# Side-chain requirements for a nanobody against a GYD domain-containing protein

The target is a GYD domain-containing protein from Alphaproteobacteria, and the sequence considered here may be a single domain of it.

Target sequence: MQFYLCQGNYTQDAIKNLVAHPEDRSKAVAKMCEDLGGKLHHFFMSFGEHDFTVVIELPDDDAAAALAMGTSAVGHVSGFKTTKLITPQQAVAAMTRGAKVQASLKPPKGK

The binder is a nanobody of 113 residues, with the starting sequence: EVQLVESGGGVVQPGGSLRLSCVASRILIKDHGMAWYRQTPGNQRDWLATITTSGSTHYADSVKGRFTVSRDNAKNTVYLQMNSLRPEDTALYYCRDLKDDYWGQGTLVTVSS

Predicted starting complex, target first:
């Protein structure tokens, strides 16, 4: 299973509706994750560049793409961004492979 | 106090089949997504299959077409049918409750001649 950071904004109409009829949006997001075979880990409203900041776990990138496309198509969210997250253990493995890449690179000709 | 107990592991020849069971207690899985993982020594747990509350299934590419996840909510049990087993399927197999993040203790599957 893979981890993703999802961020975006509510449209003006969506915020107006949430103010008029307050609800816990994390329940809807949790169900979307479950329907895609995953899990919602954290849901936060964030009041800066993004209106929400969410950490989810999904089976693969295809599930993450489906969530992003489905969310964007509803029309109540704009600027939806998905960042692939890796665990510290995955990062260590990547660093090990990166050392081989570094060793095989030739410096640019400058002199 | 919630427990997930896997069973059905054992020794099987290559090309053989096994059916694993995961029995839950002190929760009702009808409202929970359930998943199967496996782990070889020195490696992280690998995700294999998920079954949603509605019965939709998802599979890792490495097992798609060979493994089938199913659920019987009346028996509070999730199954993993494993067909066409290979030596590389040798591992400790775990059941996971996705909603509350409970794990079983695992059942060992050994595929060898």
């Amino acid at each position: 299973m893979q981890f993703y950071l999802c961020q975006g904004n509510y449209t003006q109409d969506a915020i107006k509706n949430l103010v008029a009829h307050p609800e816990d949006r994390s329940k809807a997001v949790a169900k979307m994750c479950e329907d895609l075979g995953g899990k919602l880990h954290h849901f936060f409203m964030s009041f800066g560049e993004h209106d929400f900041t969410v950490v989810i776990e999904l089976p693969d990138d295809d599930a993450a793409a489906a969530l992003a496309m489905g969310t964007s198509a509803v029309g109540h969210v704009s600027g939806f961004k998905t960042t692939k997250l890796i665990t510290p253990q995955q990062a260590v493995a990547a660093m090990t492979r990166g050392a081989k890449v570094q060793a095989s690179l030739k410096p640019p000709k400058g002199k | 106090e919630v427990q997930l107990v896997e069973s059905g592991g054992g020794v099987v020849q290559p090309g053989g089949s096994l059916r694993l069971s995961c029995v839950a207690s002190r929760i009702l899985i009808k409202d929970h997504g359930m998943a199967w993982y496996r782990q070889t020594p020195g490696n992280q747990r690998d995700w294999l299959a998920t079954i949603t509350t509605s019965g939709s299934t998802h599979y890792a590419d490495s097992v798609k077409g060979r493994f089938t996840v199913s659920r019987d909510n009346a028996k509070n049990t999730v199954y993993l049918q494993m067909n066409s087993l290979r030596p590389e399927d040798t591992a400790l197999y775990y059941c996971r409750d996705l909603k509350d993040d409970y794990w079983g203790q695992g059942t060992l599957v050994t595929v060898s001649s």

The site on the target comprises the helical residues E34, D35, L36, Q89 and Q90, the strand residues K39, H41 and E57, and the loop residues M1, G37, G38, P59 and T87. All structures and binding outcomes described here are predicted by computation, and none comes from an experiment. Numbering runs sequentially along each chain and follows no antibody scheme. Residues belong to the binder unless assigned to the target.

In the starting model, framework residue W47 rests on target M1 and P59, while T50 and H58 of CDR2 meet target G37 and P59, respectively. In CDR3, R96 forms a salt bridge with target E57, L98 and K99 make backbone hydrogen bonds to target K39, and D101 lies against that same lysine. Each step modifies the best design so far, called the template, and is compared with it.

## 1. L28T+K30R

L28T+K30R leaves predicted affinity about as it is, and the template is retained. Neither CDR1 position touches the target steadily before or after substitution, which probably explains why their chemistry matters little.

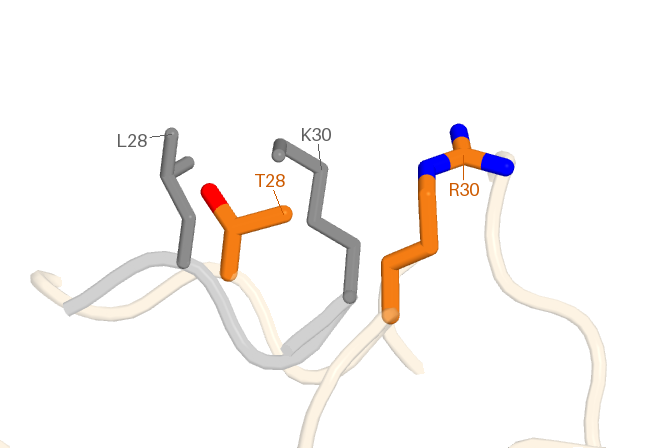
L28T+K30R is shown with old side chains in gray and new ones in orange; target residues, blue in close-ups, are too distant to appear. Each close-up shows one of several predicted models, with close polar atoms joined by dashes; the text counts only contacts that most of the models share.

## 2. L98I

L98I is predicted to bind more tightly than the template and is carried forward. Where leucine makes a backbone hydrogen bond to target K39, isoleucine packs against target M1 and G38, and D101 loses its packing on target K39. Moving the side-chain branch nearer the backbone may give a nonpolar fit that outweighs these losses.

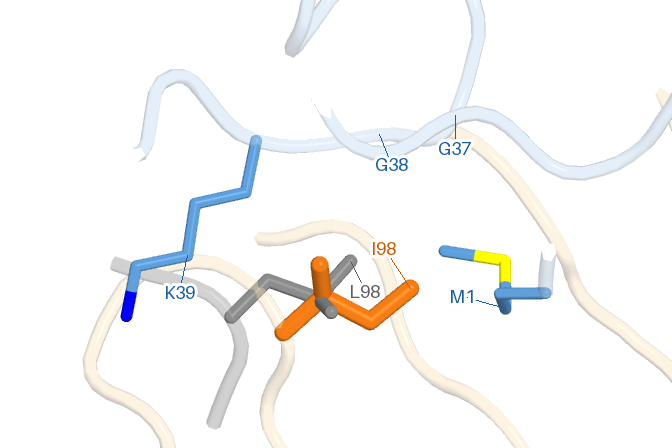
L98I is shown with target M1, G37, G38 and K39.

## 3. T52V+T53I

The effect of T52V+T53I is to lower predicted affinity sharply. In the template's CDR2, T52 rests on target G37 and T53 grazes target D35, whereas the variant cannot be placed reliably on the target. Both substitutions remove a hydroxyl near acidic target residues, which may be unfavorable, but their effects are not separated.

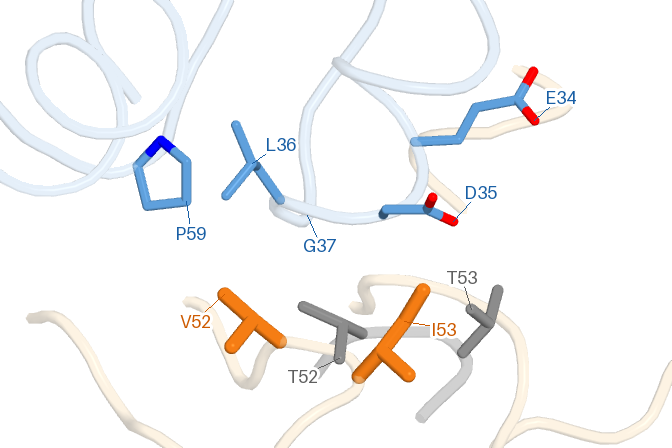
T52V+T53I is shown with target E34, D35, L36, G37 and P59.

## 4. T50V+H58F

The predicted outcome for T50V+H58F, relative to the template, is a gain, and both CDR2 substitutions are kept. Valine preserves threonine's contact with target G37. Histidine touches target P59 and hydrogen-bonds to target D60; phenylalanine gives up that bond but spreads across target L36, G37 and P59. Nearby, I98 exchanges its contact with target G38 for packing and a backbone hydrogen bond at target K39. Better coverage of a nonpolar patch plausibly explains the gain, which belongs to the pair.

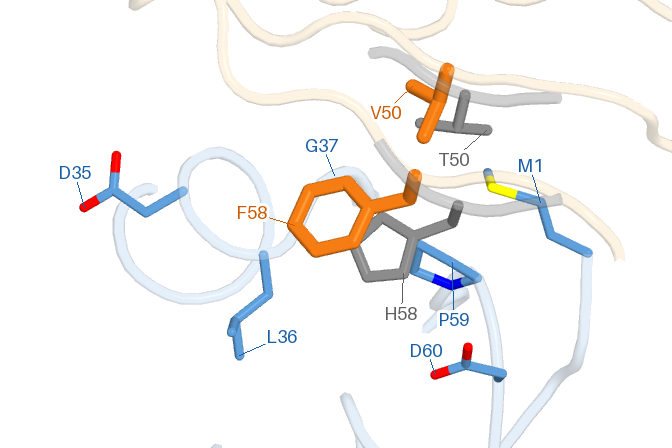
T50V+H58F is shown with target M1, L36, G37, P59 and D60.

## 5. F58Y

F58Y leaves computed affinity essentially unchanged and is not adopted. Tyrosine keeps the ring contacts with target L36, G37 and P59 and adds a hydrogen bond to the backbone of target D35. That bond may only repay the cost of taking the hydroxyl out of water.

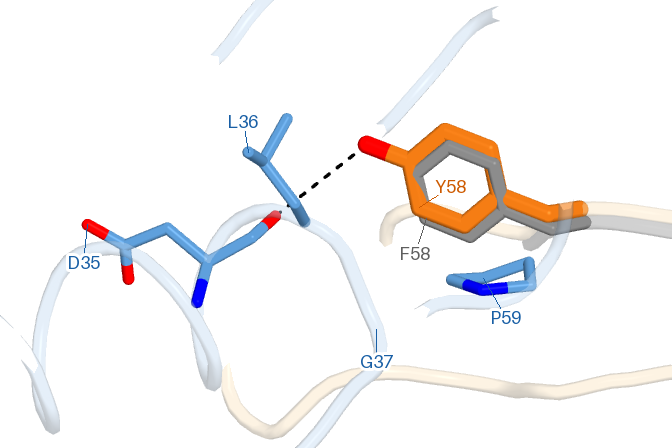
F58Y is shown with target D35, L36, G37 and P59.

## 6. R96P+D101S

R96P+D101S is expected to bind far more loosely than the template. R96 pairs with target E57, although it lies near the like charge of target K39, which D101 only brushes. The variant has no dependable binding geometry. Loss of the salt bridge is a likely contributor, though proline may also distort CDR3 and serine's share is unknown.

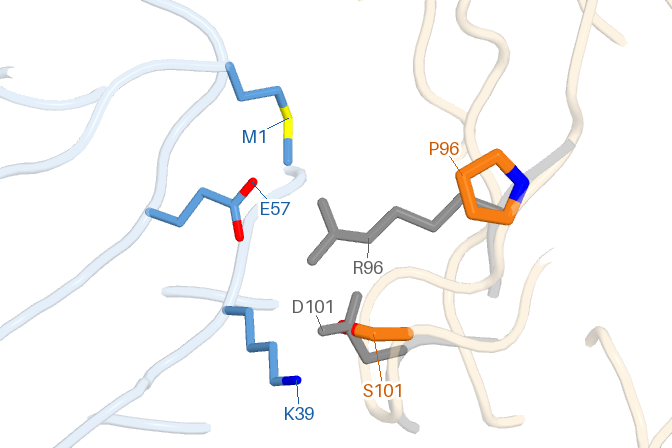
R96P+D101S is laid onto the earlier design's pose, beside target M1, K39 and E57.

## 7. T52R+F58L

Introducing T52R+F58L greatly lowers modelled affinity. In the template, T52 skims target E34, D35 and G37, and F58 covers target L36, G37 and P59. No convincing complex emerges for the variant. Arginine may be too long for its position, or leucine may replace the flat ring poorly.

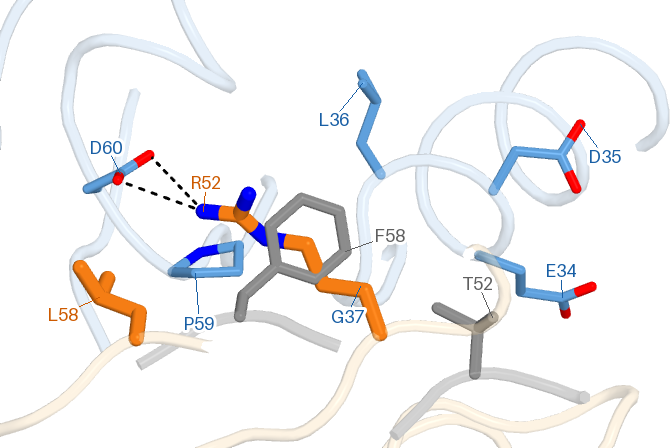
T52R+F58L is shown with target E34, D35, L36, G37 and P59.

## 8. I98E+K99Y

For I98E+K99Y, the computed outcome is a large loss. I98 packs against target M1 and K39 and makes a backbone hydrogen bond to the latter, which K99 touches only lightly. The variant's placement is uncertain. Putting a carboxylate against methionine could be costly even with a lysine nearby, but the tyrosine may also contribute.

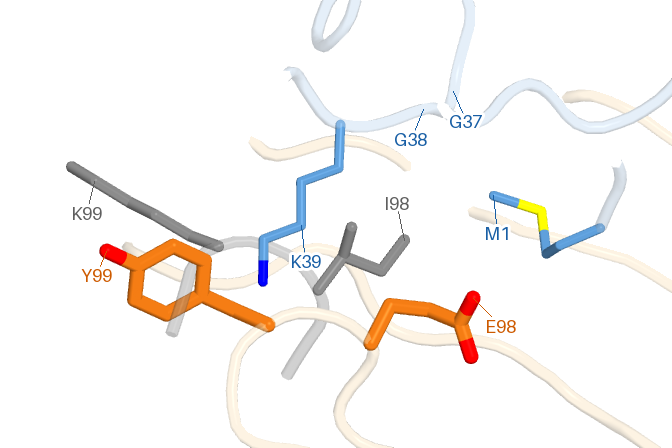
I98E+K99Y is shown with target M1, G37, G38 and K39.

## 9. R96Y

R96Y severely weakens predicted affinity. Tyrosine cannot reproduce arginine's salt bridge with target E57, and the model finds no reliable arrangement for the complex. Any relief of repulsion from target K39 appears insufficient to compensate.

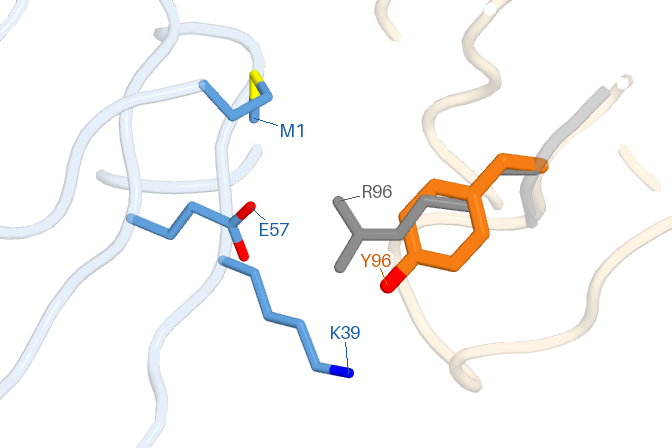
R96Y is shown with target M1, K39 and E57.

## 10. T52K

T52K is predicted to bind much less tightly than the template. Threonine makes only glancing contact with target E34, D35 and G37, yet the lysine variant has no well-defined docking position. A positive charge might seem suited to these acidic neighbors, so the result suggests that a long side chain fits poorly here, consistent with step 7.

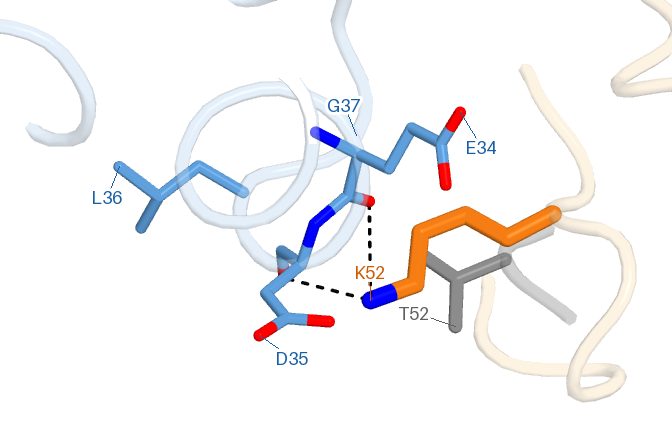
T52K is shown with target E34, D35, L36 and G37.

## 11. I98M

The effect of I98M is to raise predicted affinity, and this variant becomes the template. Methionine retains the contact with target M1 and the backbone hydrogen bond to target K39, while its packing shifts from target K39 to G38. Elsewhere, V50 now reaches target M1, and T53 gains hydrogen bonds to target E34, including through the backbone. A flexible, unbranched side chain may let CDR2 and CDR3 settle onto the target together.

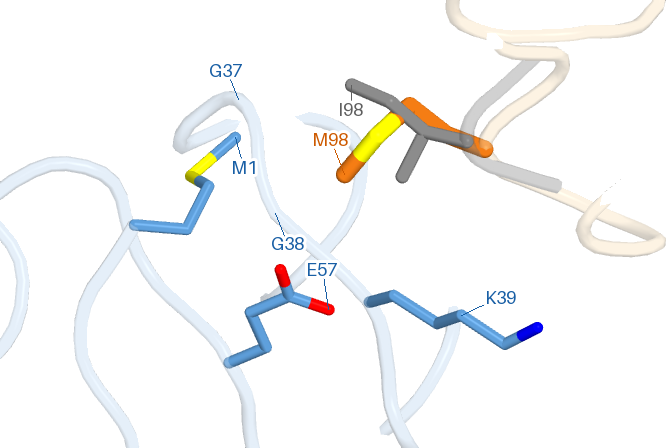
I98M is shown with target M1, G37, G38, K39 and E57.

## 12. G33A

Against the template, the modelled outcome for G33A is a large loss. This CDR1 position scarcely meets target E34 as either glycine or alanine. However, T53 loses its packing and backbone hydrogen bond to that glutamate, and R96 no longer lies close to target K39. The added methyl group may alter the loop or the seating of the binder.

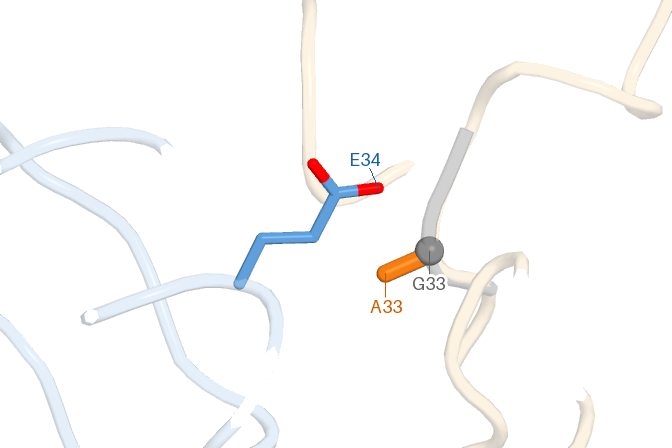
G33A is shown with target E34.

## 13. G33T+T53S

G33T+T53S greatly weakens computed affinity. Position 33 remains in marginal contact with target E34, while serine at 53 keeps none of threonine's hydrogen bonding or packing with it. Because G33A alone also disturbs T53, the larger residue at 33 could be responsible, and serine cannot be judged separately.

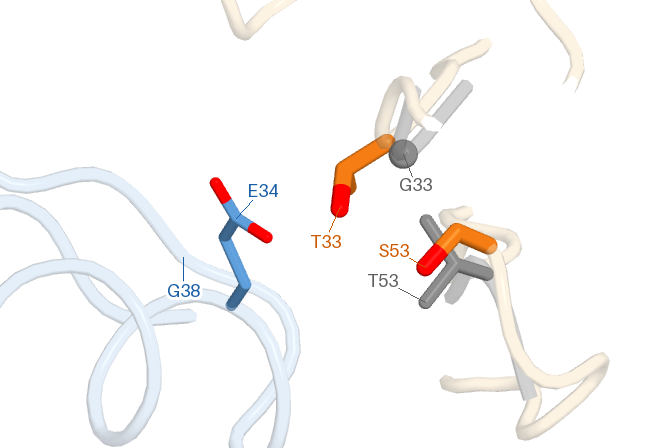
G33T+T53S is shown with target E34 and G38.

## 14. M98F

M98F is expected to bind far more weakly than the template. Phenylalanine keeps the contact with target M1 and the backbone hydrogen bond to target K39 but loses target G38. In addition, V50 leaves target M1, and backbone hydrogen bonds disappear between T53 and target E34 and between K99 and target K39. The rigid ring probably keeps neighboring residues from seating closely.

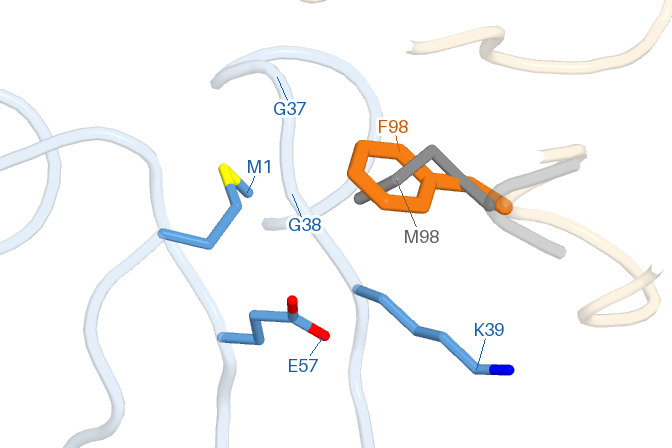
M98F is shown with target M1, G37, G38, K39 and E57.

## 15. M98R

Introducing M98R lowers predicted affinity steeply. Methionine lies against target M1 and G38, whereas the arginine variant yields no trustworthy complex. Flexibility alone appears insufficient, since arginine brings a positive charge to a nonpolar contact beside target K39.

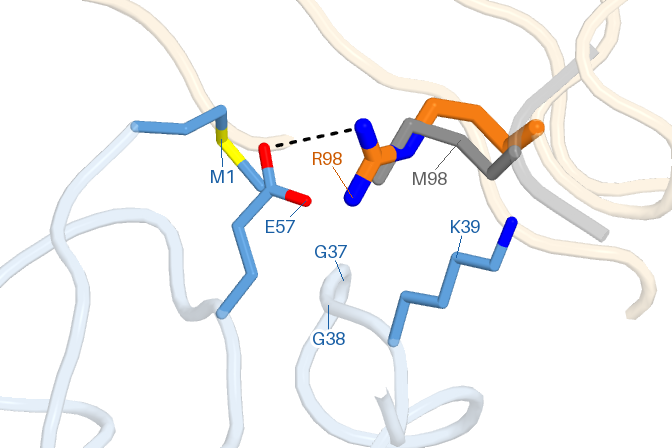
M98R is shown with target M1, G37, G38, K39 and E57.

## 16. D101A

The predicted result of D101A is a large loss. In this template, D101 forms a salt bridge with target K39, which alanine hardly reaches. R96 also moves away from that lysine. The aspartate may both hold target K39 and make its proximity to R96 tolerable.

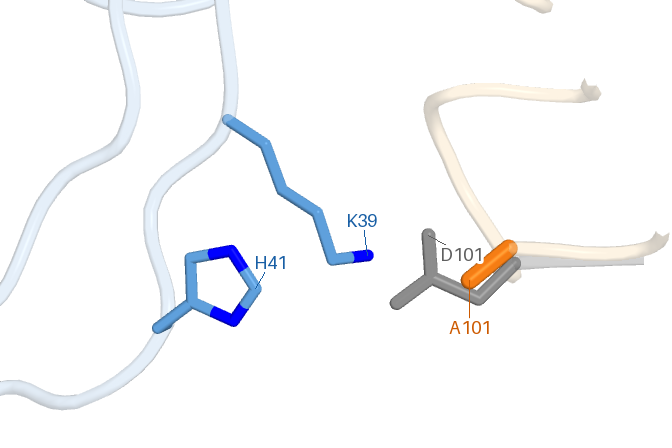
D101A is shown with target K39 and H41.

## 17. R96H

R96H strongly weakens modelled affinity. Histidine, shorter and mostly neutral, loses the salt bridge with target E57 and makes no persistent contact of its own. T53 also loses its hydrogen bonds and packing with target E34. Together with steps 6 and 9, this suggests that position 96 needs arginine's reach and charge.

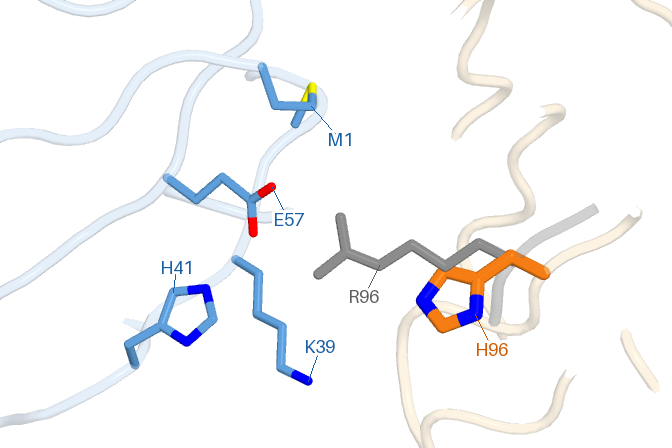
R96H is shown with target M1, K39, H41 and E57.

## 18. F58S

F58S is predicted to bind more loosely than the template. Serine still touches target P59 but leaves target L36 and G37, and T53 loses its hold on target E34. V50 gains contact with target P59, which may partly offset the missing ring surface.

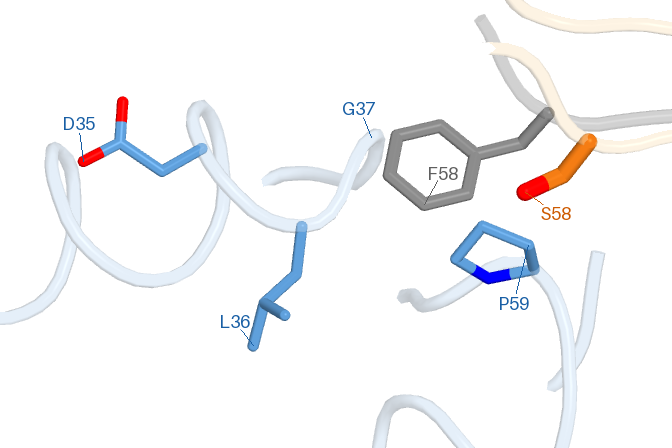
F58S is shown with target D35, L36, G37 and P59.

## 19. V50T+F58H

The effect of V50T+F58H, which restores the starting residues at both positions, is to lower predicted affinity greatly. Threonine keeps contact with target G37, but both it and M98 lose target M1. Histidine touches target L36, G37 and P59 just as phenylalanine does, so the contacts at 58 do not explain the loss. As in step 4, the less polar pair appears to suit this surface better.

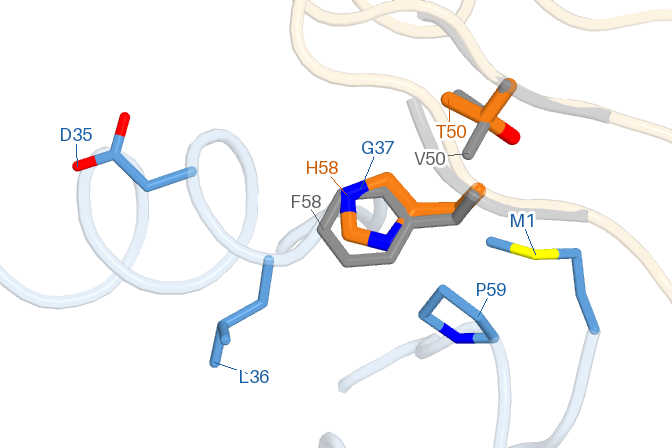
V50T+F58H is shown with target M1, D35, L36, G37 and P59.

## The final design and what the target favors

The best design carries T50V+H58F+L98M, with position 98 reached by way of isoleucine. It is predicted to bind far better than the starting design, although its modelled interface is only moderately certain.

Final sequence: EVQLVESGGGVVQPGGSLRLSCVASRILIKDHGMAWYRQTPGNQRDWLAVITTSGSTFYADSVKGRFTVSRDNAKNTVYLQMNSLRPEDTALYYCRDMKDDYWGQGTLVTVSS

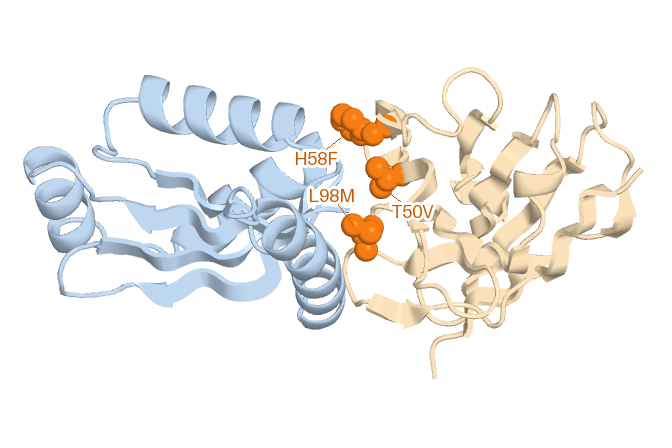
The final complex is shown with the target in pale blue, the binder in pale orange and the side chains that differ from the start as orange spheres.

The predictions favor a nonpolar center over target M1, L36, G37, G38 and P59. Methionine is the best residue tried at 98, ahead of isoleucine and leucine. Valine at 50 works together with phenylalanine at 58, where tyrosine does about as well. The framework adds W47 against target M1 and P59 and Q44 against target Q89, though neither position is varied.

Around this center, the predictions favor arginine at 96 for target E57, aspartate at 101 for target K39, and backbone hydrogen bonds from positions 98 and 99 to that lysine. Near target E34, they favor keeping threonine at 52 and 53 and glycine at 33.

Predicted binding suffers with a phenyl ring or a charge at 98, a long basic residue at 52, a larger residue at 33, serine at 58, the more polar threonine and histidine pair at 50 and 58, or the removal of either salt bridge.